Mutating an antibody Fv against a putative Halomonas endonuclease

The target was a putative endonuclease from Halomonas: MNAEQATPHEAPVWHLYLLETAGGALYTGITTDVERRLAEHAAGRGAKALRGKGPLTLRHREPVGSHGDALRREAEIKRLSAAGKRAWLDARATAPGHHEESRCTPS

The starting Fv, with each chain numbered sequentially, was: VH: QITLKESGPTLVKPTQTLTLTCSFSGFSLSTRGVGVGWIRQPPGKALEWLALILGNIIILHTTSLKTRLTISKDTSKNQVVLTMTNMDPVDTATYYCARTITSGSRSSFGLDIWGQGTTVTVSS VL: ELVLTQPPSVSAAPGQKVTISCSGSSSNFRYFSVSWYQQLPGTAPKLLIYDNNKRPSGIPDRFSGSKSGTSATLGITGLQTGDEADYYCGTNGYGGTPGVFGGGTELTVL

This is the structural model for those sequences.
Amino acid sequence: MNAEQATPHEAPVWHLYLLETAGGALYTGITTDVERRLAEHAAGRGAKALRGKGPLTLRHREPVGSHGDALRREAEIKRLSAAGKRAWLDARATAPGHHEESRCTPS
Amino acid sequence: QITLKESGPTLVKPTQTLTLTCSFSGFSLSTRGVGVGWIRQPPGKALEWLALILGNIIILHTTSLKTRLTISKDTSKNQVVLTMTNMDPVDTATYYCARTITSGSRSSFGLDIWGQGTTVTVSS
Amino acid sequence: ELVLTQPPSVSAAPGQKVTISCSGSSSNFRYFSVSWYQQLPGTAPKLLIYDNNKRPSGIPDRFSGSKSGTSATLGITGLQTGDEADYYCGTNGYGGTPGVFGGGTELTVL
């Protein structure tokens, strides 16, 4: 039997996610723990914009990497119009998720 | 003891709506990180995810199935209900419900307890 | 889109060992945890491995899991005839799906 190695400290991986309210509005967020953050939103302890807007549907989640990378990614998505966010979601439904390494960004 | 059991019709005609109920005991959906998912398996084919309810959050398949699926819960009855509209013979499968438990810092959904499954045949 | 690819079948004699691979189609696979399920004929799947390499209570230590990069592996040692089953890998969903399963691997014990 292998002795369990002590787990070193790892930098947390930040994720991007999008939620849709019952009314069809899209909310963009980042977190290191998607399930915990969704539970907070569902319980009304998260973002004020989501309170009373349930049921909430997870439209998208993806790993990003560092906090800084996640913040930049979040800002990119938030600049999109509602139609732009839906188009972005549609493109992601079939695409690989190589956001931190293979995407050539204009910035 | 933790159990889940699927119930509903075993024969459905094309275009009809299928409603399946997952009745469970030994756990509560109000427990943080606990969810119930629906998975199907056509005869002789692979497992296919359909939907997950995790607390008050719903996660549906993002493909053509998304518009046909609704998932809901009744916490007081310990039930989760899946509704699938516009049934077609290709939807003939065994339908399972299963419990998920997530561990906080990871995007990991293990399906640790499964129901026995219910076979649904869609034919004219 | 994340696709998990498994060999369609593997076989080995009783007492031998076998490995079953699960390859992810995207580098994002490295950020997801892998689970493995055993489905004996005519039964519901049963969780064997979660979080890449952990066993639930009651699963013998001859079942093991590992994961690196875009690949995960289920290892089974001391094969028994009762291990004949279909084996599936799975992950949490990428994008908006609840999860992803591999296509399954049929293990035959000769």

All structures and changes in binding described here were computed, not measured.

Trial 1. Heavy I59→W was paired with light Y94→R. The isoleucine, in CDR-H2, had rested on target L58, and the tyrosine, in CDR-L3, on target E62 and P63 further along the same strand. The variant came out behind in the prediction, so the starting design remained the parent sequence. No reliable binding pose emerged. Tryptophan may have been too bulky, or arginine a poor substitute for a ring lying against proline, but the two effects could not be separated.

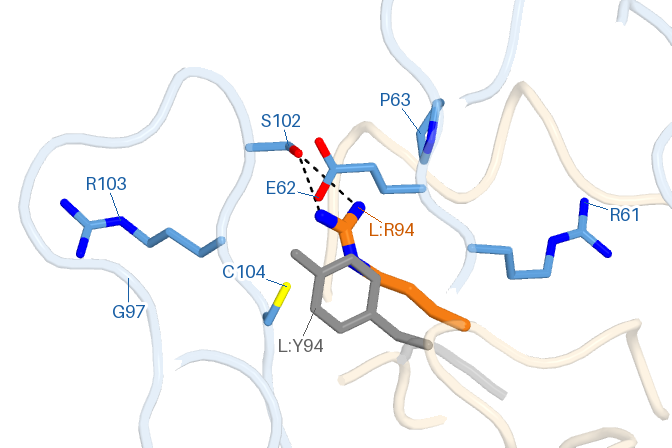
Light Y94→R near target R61, E62 and P63, with the old side chain in gray, the new one in orange and target residues in blue. In every panel, a dashed line is a polar contact in that particular model; the description keeps to bonds found in a majority of the models.

Trial 2. The mutations were heavy T102→V in CDR-H3 and light N92→D in CDR-L3. The threonine had touched E35 on a target helix, while the asparagine had only grazed target E35 and R61. This pair came out ahead in the prediction and entered the parent sequence. Valine, with a methyl in place of threonine's hydroxyl, kept target E35 and reached A39. The aspartate sat against target E35 despite their shared negative charge. Elsewhere, heavy R32 gained packing against target R45, heavy I57 reached target H41, and light F32 traded target P63 for R61. Better packing along the helix was a plausible cause, though neither mutation was tested alone.

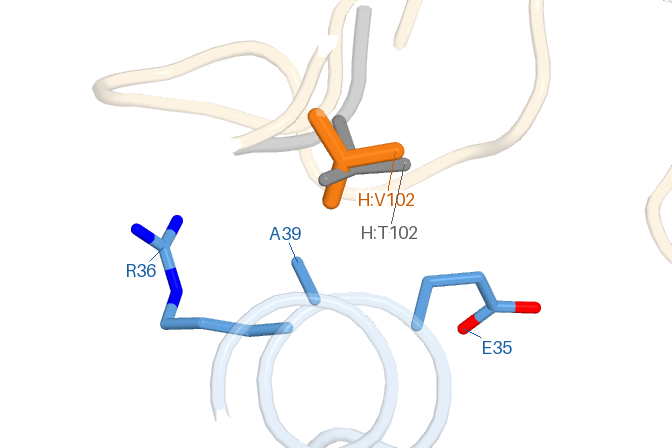
Heavy T102→V with target E35, R36 and A39, the earlier binder superposed on the variant's pose.

Trial 3. Light Y31→I and light Y94→V replaced two aromatic rings with branched aliphatic groups. Light Y31, in CDR-L1, had lain against target V13 and P63, and light Y94 against target E62 and P63. The prediction put the variant far behind, and both mutations were dropped. In a shifted pose, the isoleucine kept its predecessor's contacts and added target H15, but the valine lost target P63. Light D92 gained a salt bridge to target R61, while light F32 left that residue and heavy I57 left target H41. Valine was possibly too small to cover the strand as tyrosine had.

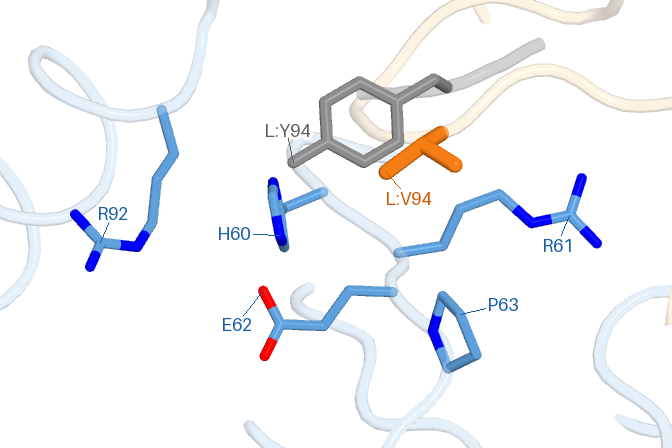
Light Y94→V beside target H60, R61, E62 and P63.

Trial 4. Heavy R32→F in CDR-H1 came with heavy S103→T. The arginine had contacted target A43 and R45, bringing two positive charges close, and the serine had brushed target R36. The variant came out ahead in the prediction, and both mutations were carried forward. Phenylalanine spread across target A39, E40, A43 and R45, whereas threonine made no lasting contact. As the pose adjusted, heavy I57 exchanged target H41 for L19, heavy V102 lost target A39, and light D92 formed a salt bridge with target R61. The contacts suggested a benefit from removing repulsion and laying a ring over the helix's small alanines, although a contribution from threonine could not be excluded.

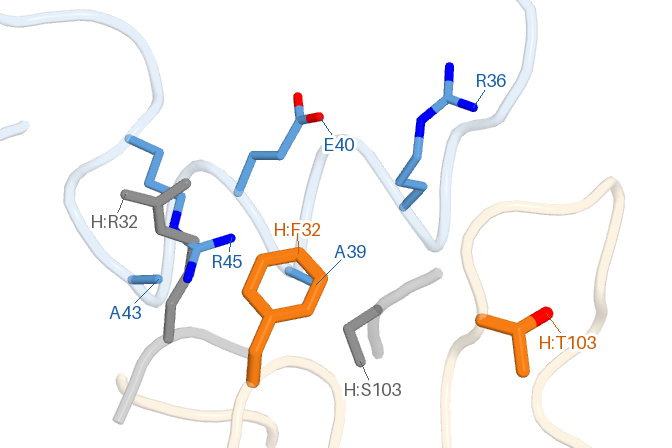
Heavy R32→F and S103→T with target R36, A39, E40, A43 and R45.

Trial 5. Heavy F109→K changed a CDR-H3 ring that had pressed against target E35, and light G93→W changed a CDR-L3 glycine in faint contact with target R61. Together they came out far behind in the prediction and were discarded. The complex could not be modelled with confidence. Lysine may have lost useful ring packing, or tryptophan may have crowded a loop that ran close to the target.

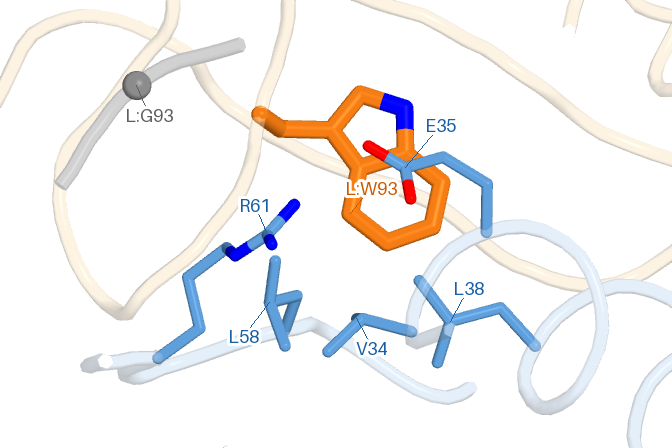
Light G93→W, laid onto the parent's pose, with target V34, E35, L38, L58 and R61.

Trial 6. Light G93→Q and Y94→F altered neighbours in CDR-L3. The glycine had skimmed target R61, and the tyrosine had covered target H60, E62 and P63, with a hydrogen bond to E62. In the prediction the variant fell behind the parent sequence, which was retained. The pose moved, and glutamine made no more contact than glycine had. Phenylalanine stayed on target E62 and P63 but lost H60 and the hydrogen bond. The missing hydroxyl may have mattered, as may the loss of glycine's backbone freedom.

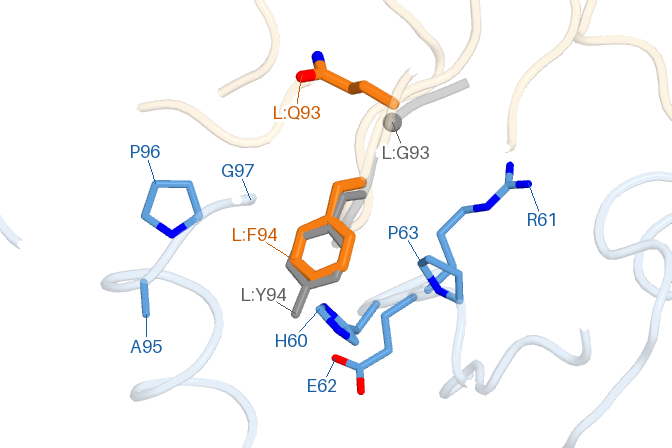
Light G93→Q and Y94→F near target H60, R61, E62 and P63.

Trial 7. Heavy V102→K was combined with light D92→G. The valine had leaned on target E35 and R36, and the aspartate had both touched target E35 and paired with target R61. The variant came out about level in the prediction, and the parent sequence stood. Lysine kept valine's contacts and added a salt bridge to target D33, while glycine removed both the repulsion from target E35 and the bridge to R61. With a shift in pose, heavy S107 hydrogen-bonded to the backbone of target V34, but heavy F32 lost target A43 and heavy I57 lost target L19. Gains and losses apparently cancelled.

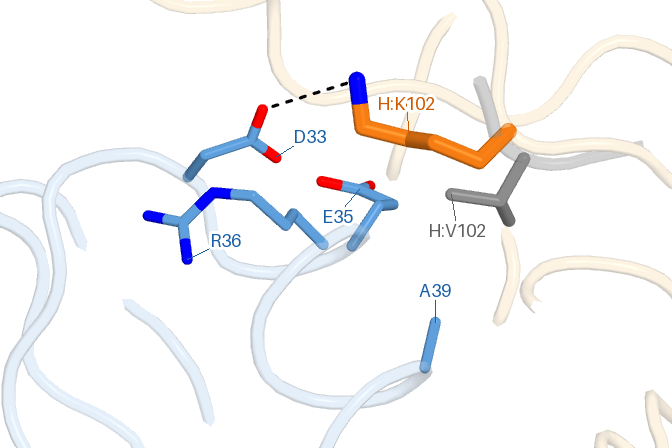
Heavy V102→K with target D33, E35, R36 and A39.

Trial 8. The mutations were heavy I58→D and heavy S105→T. The isoleucine had rested on target P55 while its backbone hydrogen-bonded to those of target L56 and L58, as neighbouring strands do in a sheet. The serine had hardly reached target D33. Predicted binding came out far behind, and neither mutation was kept. There was no dependable pose to inspect. Aspartate is costly to bury and a poor strand former, so it may have disrupted the backbone pairing.

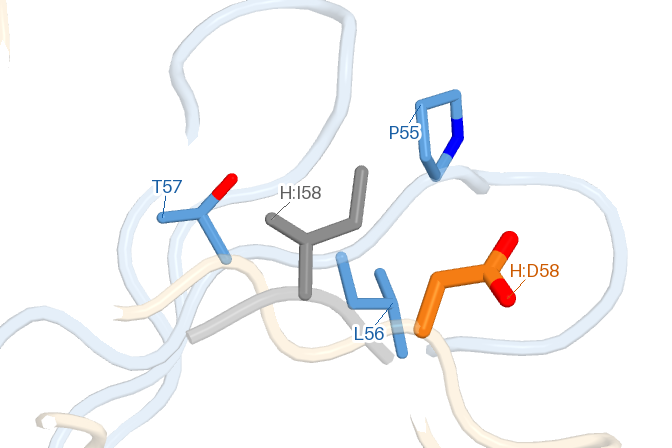
Heavy I58→D, laid onto the parent's pose, with target P55, L56 and T57.

Trial 9. Heavy F32→S removed the ring covering target A39, E40, A43 and R45, and heavy I58→M changed the strand-pairing residue beside target P55. The variant came out behind in the prediction and was set aside. Serine made only a hydrogen bond to target R45. Methionine settled among target L19, L38, H41, A42 and L56, roughly where heavy I57 had been. Backbone bonds to the target strand now came from heavy I57 and I59 instead of heavy positions 56 and 58. CDR-H2 thus appeared to slip by one residue, and either that slip or the reduced helix coverage could have explained the result.

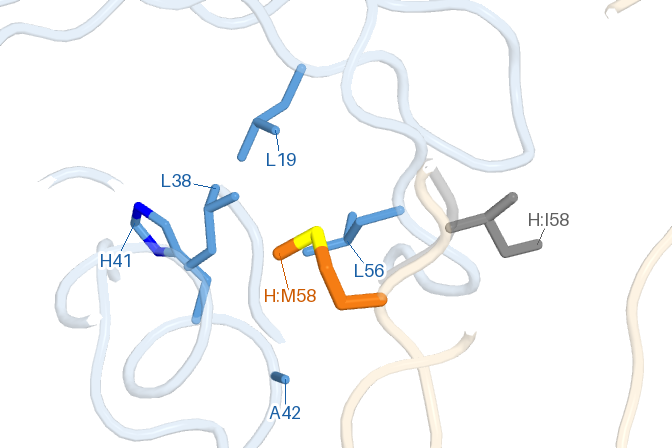
Heavy I58→M with target L19, L38, H41, A42 and L56, the earlier binder superposed on the variant's pose.

Trial 10. Heavy N56→R accompanied light F32→I. The asparagine had shared a backbone hydrogen bond with target L56, and the phenylalanine had sat against target H15, R61 and P63. This combination landed far behind in the prediction, leaving the parent sequence unchanged. No trustworthy pose was found. A long, charged arginine might have disturbed the start of the strand pairing, and isoleucine might have failed to span the surface that the ring had covered.

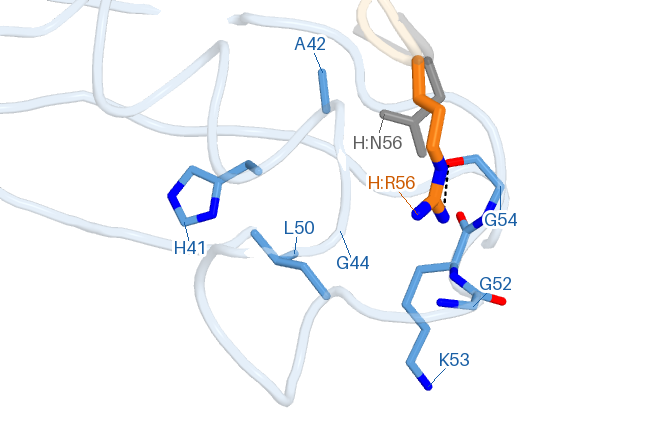
Heavy N56→R with target residues including H41, A42, G44, K53 and G54.

Trial 11. Heavy F32→L and heavy L54→V made two hydrophobic side chains smaller. Both had faced the target helix, the phenylalanine at A39, E40, A43 and R45 and the CDR-H2 leucine at L38 and A39. The prediction placed the variant far behind, and it was not carried forward. The Fv could not be placed on the target with confidence. One reading was that hydrophobic character alone did not suffice, and that at least one position also needed its former reach and shape.

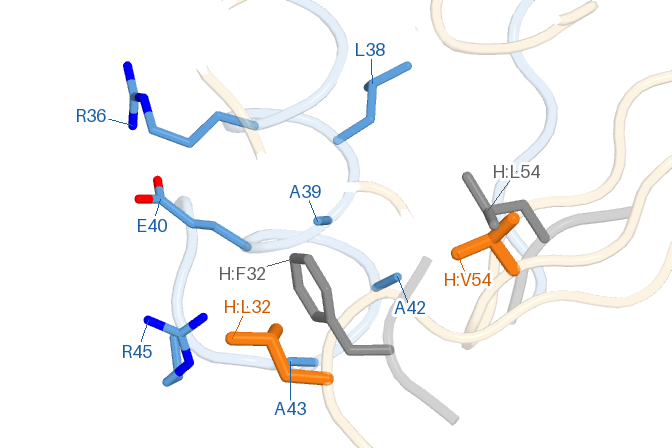
Heavy F32→L and L54→V with target R36, L38, A39, E40, A42, A43 and R45.

Trial 12. Heavy F32→Y added a hydroxyl to the ring over target A39, E40, A43 and R45, while light F32→A removed the ring against target H15, R61 and P63. The pair came out far behind in the prediction and was dropped. No convincing pose resulted. Cutting the light-chain side chain down to a methyl was the more drastic change and may have left a gap, so the trial could not show whether the heavy-chain tyrosine was tolerable alone.

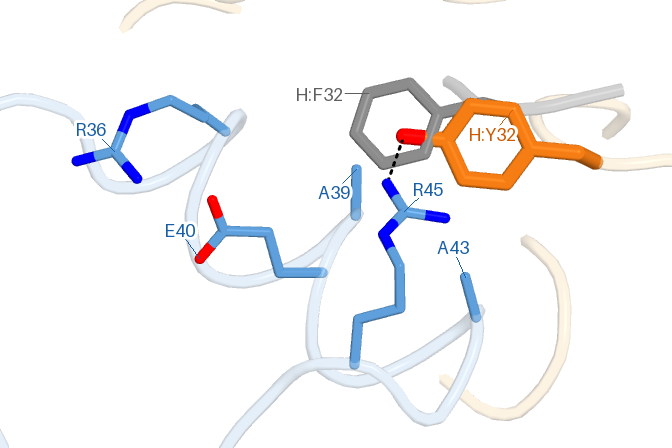
Heavy F32→Y with target R36, A39, E40, A43 and R45.

Trial 13. Heavy G104→K in CDR-H3 was joined by light S33→P in CDR-L1. The glycine had grazed target D33, and the serine had made no consistent target contact. The variant came out ahead in the prediction and became the parent sequence. Lysine only brushed target R36, and proline target E35. The pose shifted, with heavy I57 leaving target L19 and light D92 losing its salt bridge to target R61. These contacts did not explain the gain. Replacing glycine and introducing proline both restrict a backbone, so steadier loops were one possibility.

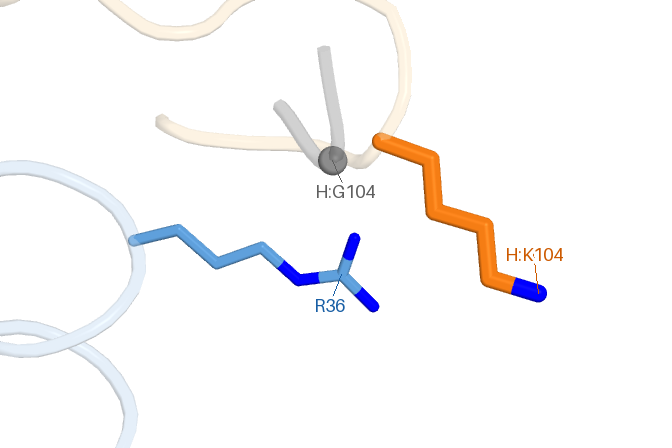
Heavy G104→K beside target R36.

Trial 14. Heavy N56→P and heavy I58→N both fell in CDR-H2. Each old residue had made a backbone hydrogen bond with target L56, and the isoleucine had also bonded to target L58 and touched P55. In the prediction this variant came out far behind, and the parent sequence was kept. Its binding pose was too uncertain to interpret. Proline lacks an amide hydrogen and asparagine favors strands less than isoleucine does, so either could have undermined the pairing.

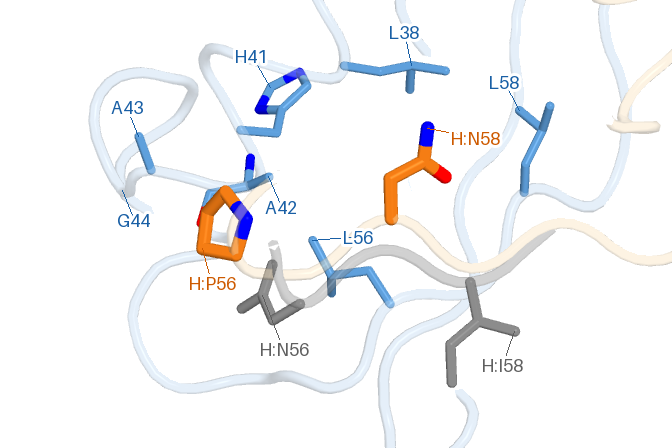
Heavy N56→P and I58→N, laid onto the parent's pose, with target residues including L38, H41, A42, L56 and L58.

Trial 15. Heavy S107→Y was tried with light Y94→R. The serine had hydrogen-bonded to target D33, and the light-chain tyrosine had lain along target H60, E62 and P63. The mutations came out far behind in the prediction and were discarded. In the altered pose, the new tyrosine found no stable partner, and arginine left the strand for target E35. Light Y31, F32 and D92 lost their packing against target P63, R61 and E35, respectively. As in trial 1, arginine may have been unable to replace a ring that helped seat the light chain, though neither trial isolated it.

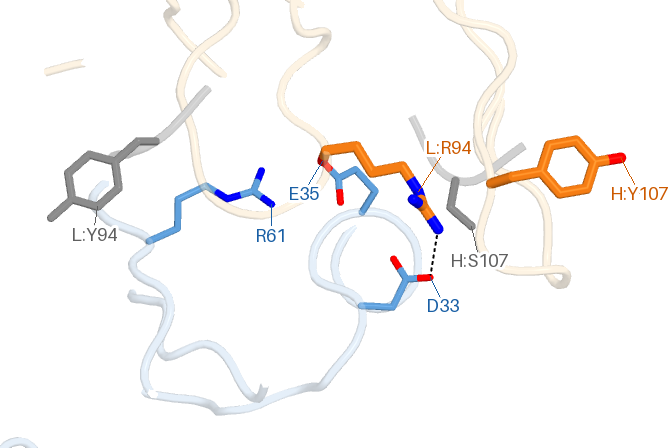
Light Y94→R and heavy S107→Y with target D33, E35 and R61, the earlier binder superposed on the variant's pose.

Trial 16. Heavy I58→T was paired with heavy S108→H. The isoleucine had touched target P55 and bonded through its backbone to target L56 and L58, while the serine had skimmed target E35. The prediction left the variant far behind, so neither mutation was adopted. Threonine preserved the backbone pairing and added hydrogen bonds to target T57 and the backbone of L56, but lost P55. Histidine remained marginal at target E35. Light G93 gained a backbone hydrogen bond to target R61, and light Y94 lost target H60. Extra hydrogen bonds, which must compete with water, apparently did not repay the lost packing.

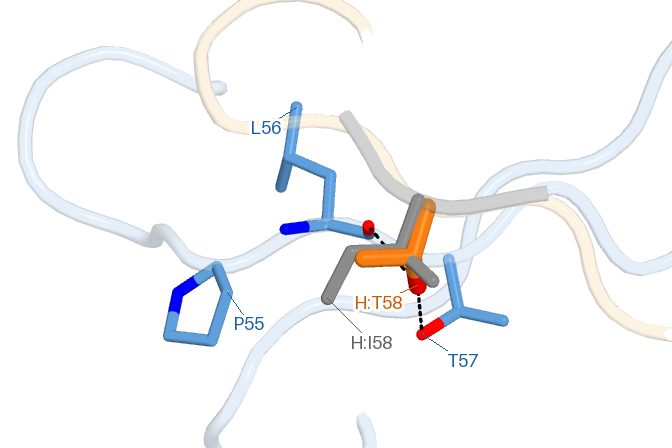
Heavy I58→T with target P55, L56 and T57.

The best design was the one from trial 13, which came out far ahead of the start in the prediction and had a confidently modelled interface. It carried heavy R32→F, T102→V, S103→T and G104→K, together with light S33→P and N92→D.

Its sequence was: VH: QITLKESGPTLVKPTQTLTLTCSFSGFSLSTFGVGVGWIRQPPGKALEWLALILGNIIILHTTSLKTRLTISKDTSKNQVVLTMTNMDPVDTATYYCARTIVTKSRSSFGLDIWGQGTTVTVSS VL: ELVLTQPPSVSAAPGQKVTISCSGSSSNFRYFPVSWYQQLPGTAPKLLIYDNNKRPSGIPDRFSGSKSGTSATLGITGLQTGDEADYYCGTDGYGGTPGVFGGGTELTVL

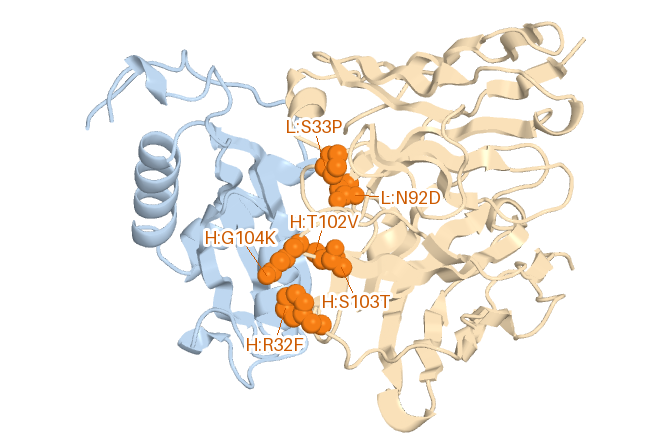
The whole final complex, with the target in pale blue, the binder in pale orange and side chains that differ from the start as orange spheres.

Overall, the predictions favored a binder that paired with the target's L56–P63 strand and covered the helix from E35 to A43. Heavy N56, heavy I58 and light G95 supplied the backbone hydrogen bonds. Around them, the favored CDR-H2 side chains were branched and hydrophobic: heavy L54 and I57 against the helix, heavy I58 on target P55, and heavy I59 on target L58. Aromatic rings were favored at heavy 32, over the helix, and at light 31, 32 and 94, around target P63. Heavy V102, heavy F109 and light D92 surrounded target E35, and the small, polar heavy S107 bonded to target D33.

The predictions disfavored variants with polar or charged residues at heavy 58, proline or arginine at heavy 56, smaller side chains over the helix, or replacements for the interface rings. They also favored phenylalanine over a positive charge beside target R45, while added salt bridges and hydrogen bonds were no dependable route to improvement. Because mutations always came in pairs, each of these preferences remained an inference about predicted binding.